Designing a minibinder against CheW

How does a small helical protein hold on to a surface where oily side chains, charges and strand backbone lie side by side? That is the problem posed by this site on CheW, a chemotaxis protein from Roseobacteraceae. Covering nonpolar groups usually pays, but a polar group that loses its water needs a new partner.

The target sequence is MTDTEKQTDTSSIELLSFRVGGQDYSVDIMSVREIRGAAKATSLPHAPPFVKGVINLRGTVLPILDLSARLGLKTGDDTERNVIIVVDIGGRTAGLMVDAVSDILAIPTEEMQAPPDLAADHAQTFVSSLTIVDGRMIRILDLDAVMPPQGEEAA

The 93-residue starting binder is MSYAERIKKRASQTIERASKVIEKRKDDPELPELLVGIGGAIIVNIFLKGLREGEKDAVLEAIDEIESNKELMKVLKGKFKMNIKLVRKYPNQ

Folding the sequences together gives this model.
Amino acid sequence: MTDTEKQTDTSSIELLSFRVGGQDYSVDIMSVREIRGAAKATSLPHAPPFVKGVINLRGTVLPILDLSARLGLKTGDDTERNVIIVVDIGGRTAGLMVDAVSDILAIPTEEMQAPPDLAADHAQTFVSSLTIVDGRMIRILDLDAVMPPQGEEAA
Amino acid sequence: MSYAERIKKRASQTIERASKVIEKRKDDPELPELLVGIGGAIIVNIFLKGLREGEKDAVLEAIDEIESNKELMKVLKGKFKMNIKLVRKYPNQ
Repeated sequence: MTDTEKQTDTSSIELLSFRVGGQDYSVDIMSVREIRGAAKATSLPHAPPFVKGVINLRGTVLPILDLSARLGLKTGDDTERNVIIVVDIGGRTAGLMVDAVSDILAIPTEEMQAPPDLAADHAQTFVSSLTIVDGRMIRILDLDAVMPPQGEEAA
Repeated sequence: MSYAERIKKRASQTIERASKVIEKRKDDPELPELLVGIGGAIIVNIFLKGLREGEKDAVLEAIDEIESNKELMKVLKGKFKMNIKLVRKYPNQ
């Protein structure tokens, strides 16, 4: 028994929810550093197809990831209207290009569920858990999985 | 309920949720400004969605009411005010 027991029942995860590929996704809001409108990314030769390029954000160069492409979803086609969610996970910073931001959610940890057991679902590779809000499924991204693999990227 | 009332309710809820996160993480001195920025960006995106759906009058009504709230505008200042100017200039076509 630990010295402090008062956190088990009150734990919640704060999420930033957004839309990508016609579906509802989210990330841990504590990983979000900024939300900004679409910006022109400088193309990178030989980058994976889901990497749109890089931008300079106040002296920091960070990759912009097409999240719909990363997840294997069909994009809308209007990239000038996409929103970029700047995230920091494990010391790595990236911009996630999504269709639209939705809201901030506070979800009790006991309301988090394992992802659906869908065989051959590529997007499930990037989902750590899910929850139901007002009858709608919200998928929580595993940001470490979303980021380009360091071994394959010659990190 | 009207589209404008839904927008105002969502904006109010977003700010309340951001405040809750700020209170939970109050040892982080940069977090209040960050989360207010996130909340403001969400609200602007809601406005832009309304404009794309042809609800400009409702969006403008919601903006007028939000801007009349001095306490809320103190929280949202900066980037939010600039983005609101762009929203007001958004053409119908």

Every structure and binding outcome here is a prediction from a modelled interface, not a measurement.

At the start, the binder's first helix meets the target's E14 and the strand running from S102 to I104. Its second helix lies across the target's L16, I29, M30, V32, I35 and V101. Mutations always refer to the binder, and each variant is built on and compared with the running best, initially the starting design.

Does L31R with N45T sacrifice binding strength? Yes, predicted strength falls. The binder's L31 rests on the target's M30, while its N45 packs against the target's V101 and hydrogen bonds to that residue's backbone. Threonine is shorter and branched, so it may meet the strand differently. The variant has no reliable pose, however, and neither mutation can be blamed alone.

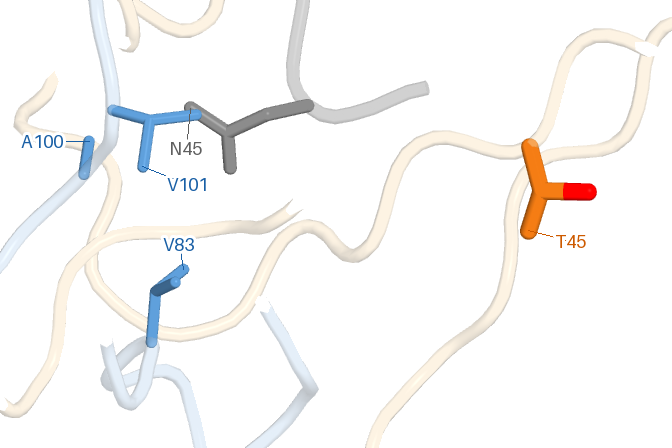
N45T laid onto the earlier pose near the target's A100 and V101, with the old side chain gray, the new one orange and target residues blue. Here and below, any dashes link polar atoms that lie close in one sampled model; the description keeps to bonds found in a majority of the models.

What would you expect from R10Y, R25M and L34G together? Expect weaker binding, according to the prediction. In the starting design, R10 hydrogen bonds to the target's S102 backbone, R25 touches its M30, and L34 lies against its R33. The variant cannot be placed with confidence. Glycine removes a packing side chain and tends to loosen a helix, which is one plausible cause, alongside the loss of the arginines.

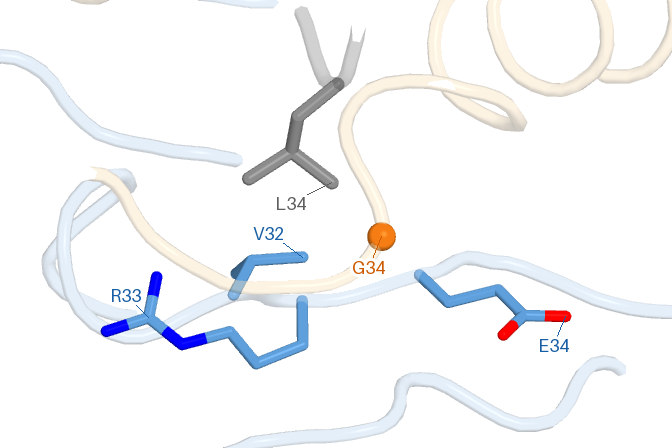
L34G laid onto the earlier pose beside the target's V32, R33 and E34.

What is the verdict on V21A, I38F and K79E? Detrimental to predicted binding. The binder's V21 packs against the target's E14, its I38 sits among the target's I29, V32 and I35, and its K79 has no steady partner. No dependable pose emerges afterward. Alanine may cover too little, or a rigid phenyl ring may fit poorly where isoleucine sat.

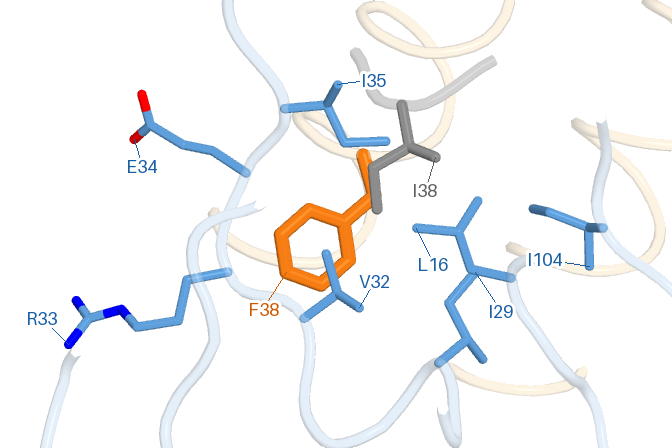
I38F among the target's I29, V32, I35 and I104.

Does R17L with L34A weaken the interaction? Yes, the modelled interaction weakens. The binder's R17 forms a salt bridge with the target's D103, hydrogen bonds to the I104 backbone and packs against I104. Leucine could supply only the packing, while alanine at 34 offers less surface to the target's R33. Either loss might matter, but the new pose is too uncertain to say. The starting design remains the running best.

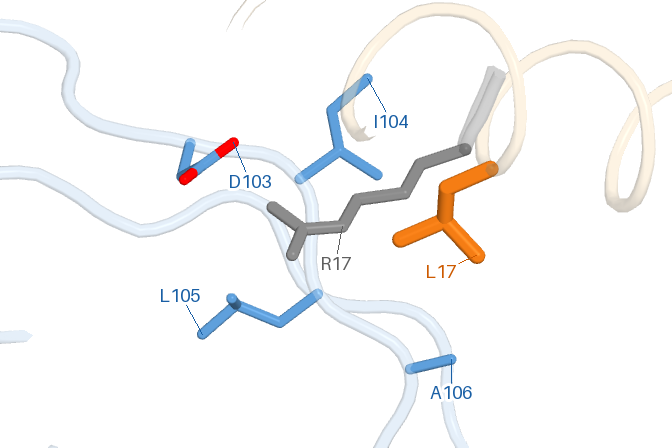
R17L beside the target's D103 and I104.

If the budget covers only improvements, does L31R with V36L qualify? It qualifies, as predicted binding goes up. The binder's R31 keeps the contact leucine made with the target's M30, presumably through its long hydrocarbon stem, though it brings positive charge close to the target's R33. Position 36 has no steady target contact before or after, so the contacts do not explain the gain. Both mutations enter the running best. Since L31R can belong to an improved design, suspicion for the first variant's decline shifts toward N45T.

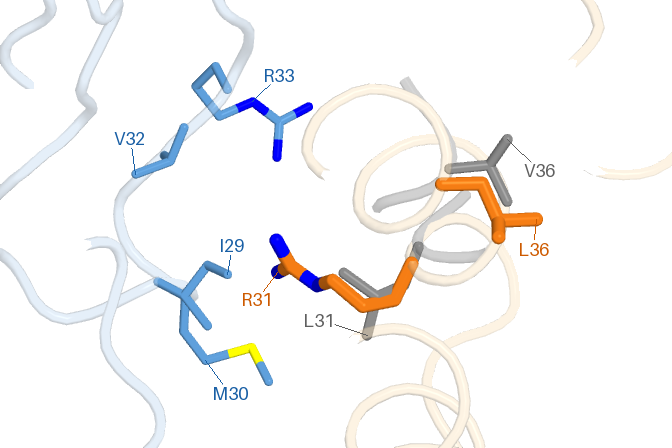
L31R and V36L, with the target's I29, M30, V32 and R33.

Does R31L with I42L cost binding strength? Yes, the predicted loss is large. The first mutation restores the original leucine by the target's M30. The second alters a residue nestled against the target's L16 and its strand from V101 to I104, and the variant finds no convincing pose. Leucine and isoleucine have the same size but branch at different carbons, so shape may matter here, although the reversal at 31 could contribute too.

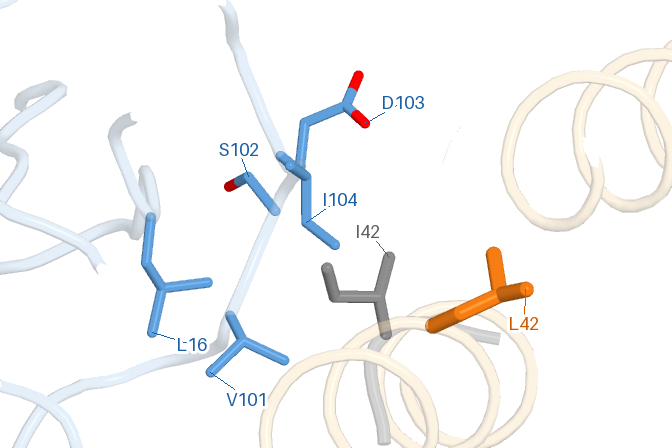
I42L laid onto the earlier pose near the target's L16, V101, D103 and I104.

What should you expect from R17Y with R31L? Expect much weaker predicted binding. In the running best, R17 pairs with the target's D103 and leans on its I104. Tyrosine is bulky and cannot make that salt bridge, and the model no longer settles on an arrangement. Because R31L again gives up the arginine next to the target's M30, the two effects remain entangled.

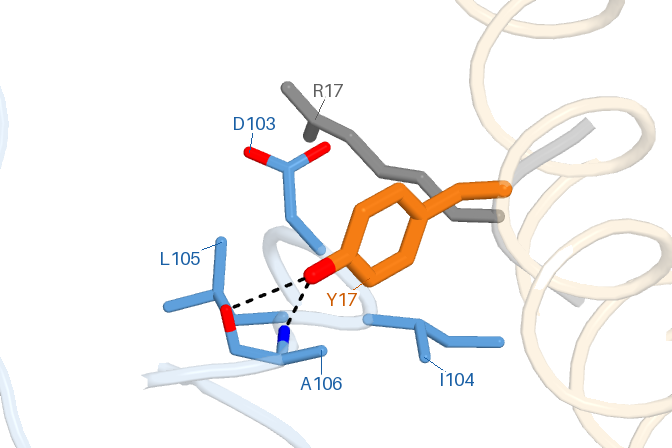
R17Y next to the target's D103 and I104.

And the verdict on M1P with R17K? Beneficial, by prediction. Lysine keeps both the salt bridge to the target's D103 and the packing on its I104, showing that arginine is not the only way to make them. Position 1 has no steady contact as methionine or proline. With the same partners as before, the source of the gain is unclear. Both mutations are carried forward.

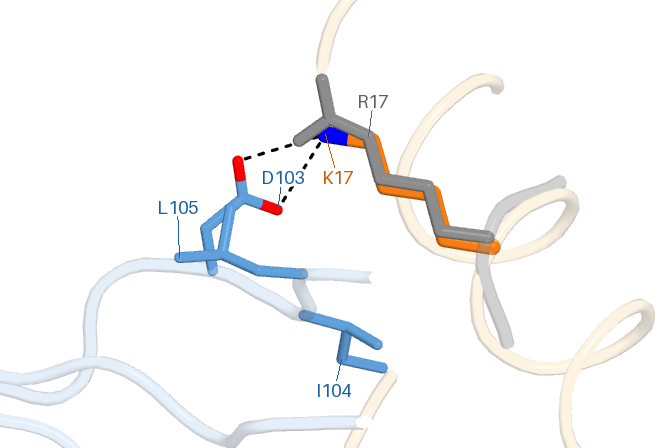
R17K alongside the target's D103 and I104.

Does V21L with N45T loosen the interaction? Yes, it is predicted to weaken greatly. The binder's L21 still packs on the target's E14, but T45 merely packs against the target's V101 where asparagine had hydrogen bonded to the backbone. The pose shifts, and the binder's K24 loses its packing on E14. Either mutation might have nudged the helices out of their earlier fit.

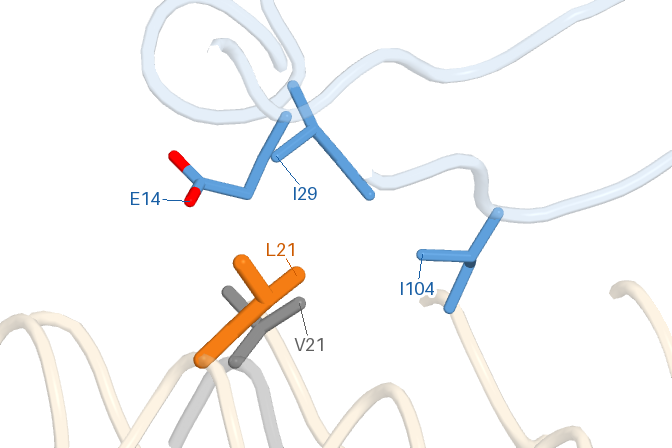
V21L near the target's E14, I29 and I104.

With a budget for improvements only, does R25D with N45G qualify? It doesn't, as predicted binding drops sharply. In the running best, R25 forms a salt bridge with the target's E14 and packs on its M30. Aspartate would set a negative charge near that glutamate, and glycine at 45 has no side chain to bond to the target's V101 backbone. Both are plausible liabilities, though there is no trustworthy pose to inspect.

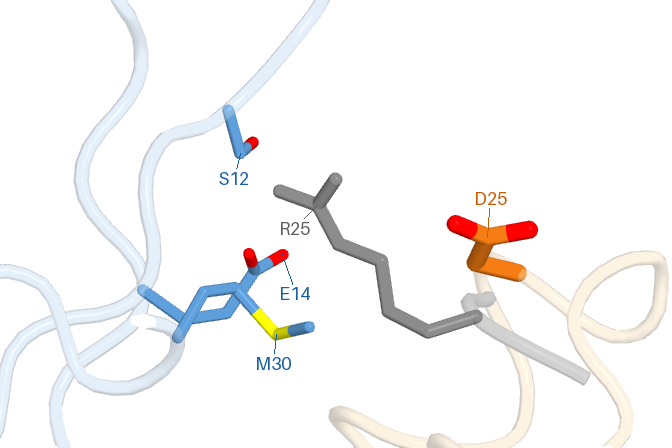
R25D with the target's S12, E14 and M30.

Do I38Y, A41V and I42N sacrifice strength? Yes, a great deal of predicted strength. The binder's I38 and I42 together cover the target's nonpolar patch, including L16, I29, V32, I35 and I104, while its A41 fits against I35. The replacements bring polar groups to this oily surface and add bulk at 38 and 41. Crowding or unpaired polar groups could explain why no clear binding mode survives.

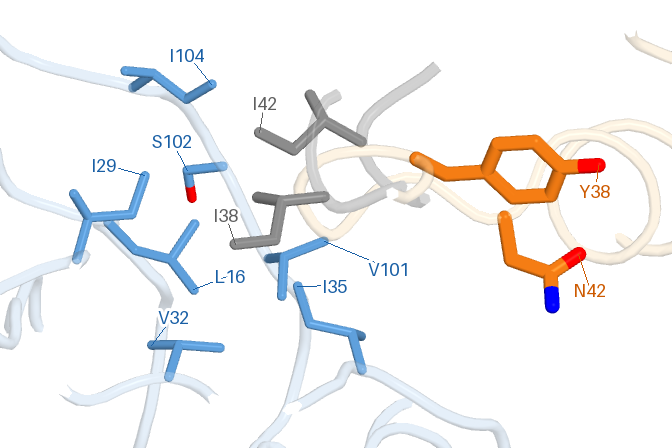
I38Y and I42N laid onto the earlier pose among the target's L16, I29, V32, I35, V101 and I104.

What would you expect if K17H and L35I were applied? Expect weaker binding in the model. Histidine hydrogen bonds to the target's D103 and I104 backbone and still packs on I104, and the binder's T14 gains a hydrogen bond to D103. The salt bridge is gone, though, as histidine is usually uncharged. The new hydrogen bonds may not make up for it. The binder's new isoleucine at 35 still touches the target's I29, but its altered shape could also contribute.

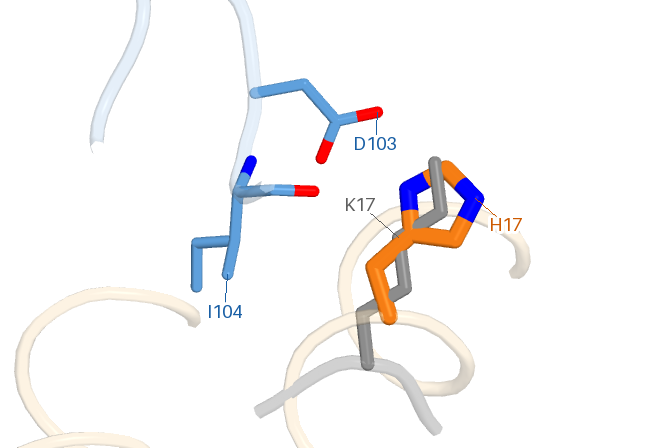
K17H beside the target's D103 and I104.

What is the verdict on A18M with V21Y? Strongly detrimental, the prediction says. Methionine at 18 only grazes the target's I104, as alanine did. Tyrosine at 21 reaches both E14 and I104, and the binder's L34 picks up the target's V32. Meanwhile, the binder's K17 loses its packing on I104 and its K24 loses its packing on E14. The larger residues seem to displace useful neighbours, so new contacts need not mean a better interface.

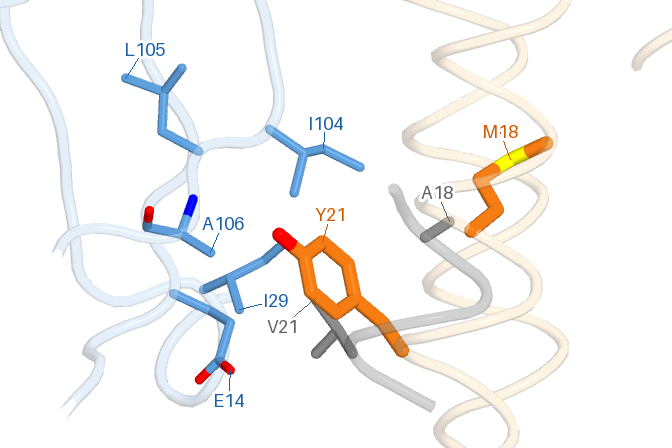
V21Y and A18M near the target's E14, I29 and I104.

Does A18P with L34R weaken the interaction? Yes, by a wide predicted margin. The binder's A18 lies within the first helix, just brushing the target's I104, and proline there would break the helix's backbone hydrogen bonding. Arginine at 34 replaces a leucine that packs on the target's R33, risking repulsion. These explanations remain inferences, since the variant's placement is unresolved.

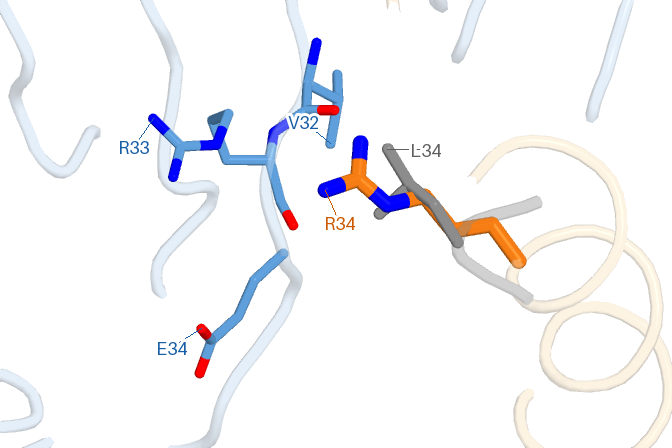
L34R laid onto the earlier pose by the target's V32, R33 and E34.

On the same budget, does the combination of Y3A, G39A and V87L qualify? It does, with predicted binding going up. Positions 3 and 87 have no steady target contact before or after, and position 39 loses its faint touch on the target's I104. The binder's R31 is again close to the like charge of the target's R33. The contacts therefore offer no explanation. Alanine favors a helix more than glycine does and may steady the second helix, but G39A is not tested alone. All three mutations join the running best.

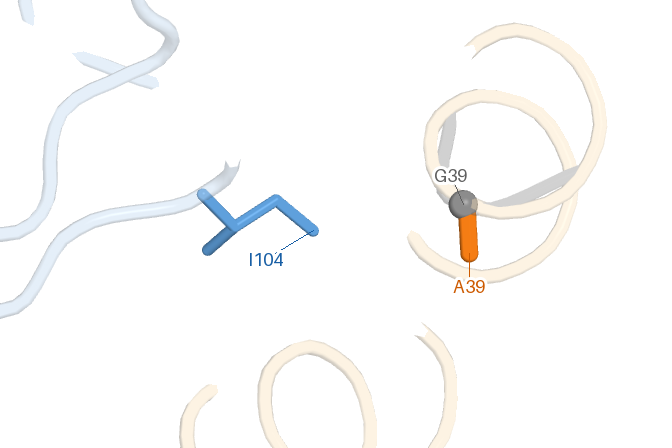
G39A near the target's I104.

Do V21F, I38E and K79R give up binding strength? Yes, predicted strength falls steeply. Glutamate at 38 puts a charge where isoleucine meets the target's I29, V32, I35 and I104, and burying it would probably be costly. Phenylalanine adds bulk at 21, next to the target's E14. The change at 79 keeps the charge of a residue that only skims the target's I35 and R36. No credible pose remains to separate their effects.

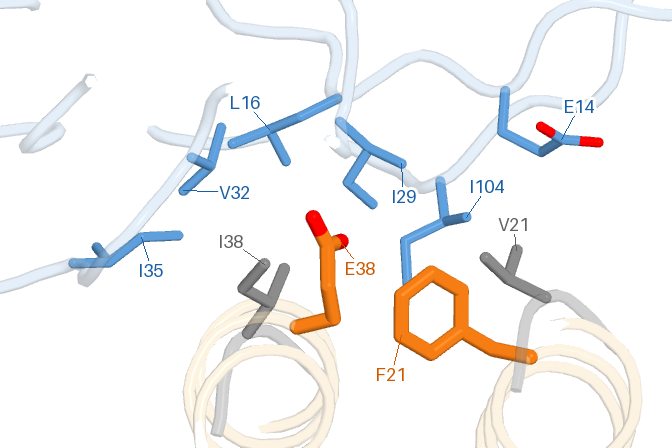
I38E and V21F laid onto the earlier pose near the target's E14, I29, V32, I35 and I104.

What would you expect from A18V, N45T and K81G? Expect weaker predicted binding. Valine at 18 now packs on the target's I104, T45 keeps the hydrogen bond to the V101 backbone, and the binder's position 81 still has no steady contact. The pose shifts, bringing the binder's V21 onto the target's I29 and letting its R25 bond to the I29 and V32 backbones. In exchange, the binder's K17 no longer packs on I104, and its K24 loses both its S12 backbone bond and its packing on E14. Threonine can evidently reach the strand, so the rearrangement is a likelier cause than a missing bond at 45.

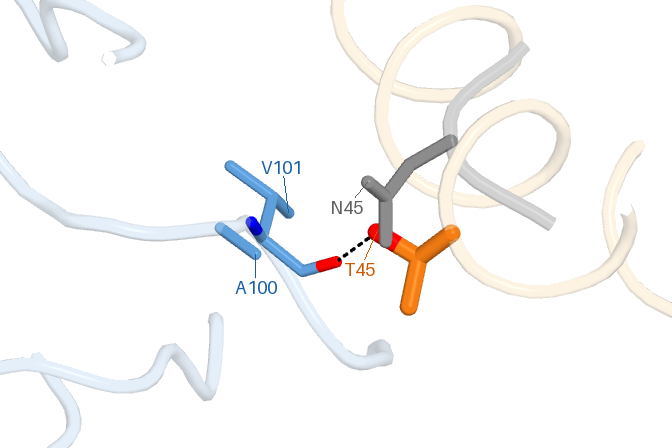
N45T beside the target's A100 and V101.

The best design overall carries M1P, Y3A, R17K, L31R, V36L, G39A and V87L. It is predicted to bind far better than the start, with a confidently modelled interface.

Its sequence is PSAAERIKKRASQTIEKASKVIEKRKDDPERPELLLGIAGAIIVNIFLKGLREGEKDAVLEAIDEIESNKELMKVLKGKFKMNIKLLRKYPNQ

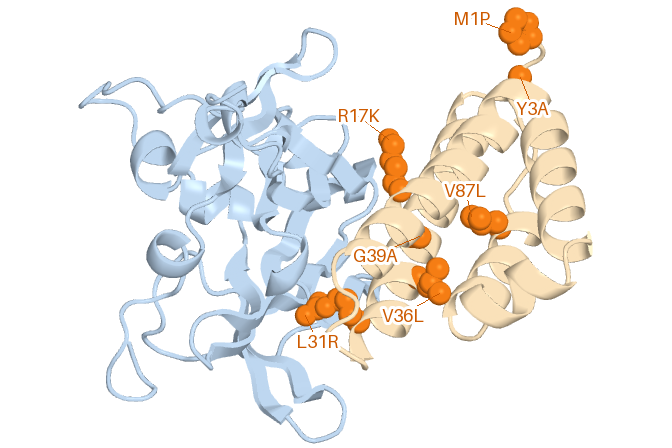
The whole final complex, with the target pale blue, the binder pale orange and side chains that differ from the start as orange spheres.

So what does this target want? The predictions favor a nonpolar centre on the binder's second helix: isoleucines at 38 and 42 over the patch formed by the target's L16, I29, V32, I35, V101 and I104, a small A41 against I35, and leucines at 34 and 35 against R33 and I29. They also favor N45 bonding to the target's V101 backbone and a compact V21 against its E14.

Around that centre, the favored design sets long positive side chains against the target's acids: K17 with D103, K24 and R25 with E14, and R52 with E80. The binder's R31 packs on the target's M30 despite the nearby R33, and its L48 packs on the target's R81.

Because mutations come in groups, these preferences are inferred rather than isolated. The predictions argue against polar or aromatic replacements in the centre, extra bulk at 18 and 21, losing the positive charge at 17 or 25, and introducing glycine or proline into the contacting helices. They favor preserving the existing contacts while making modest changes around and behind them.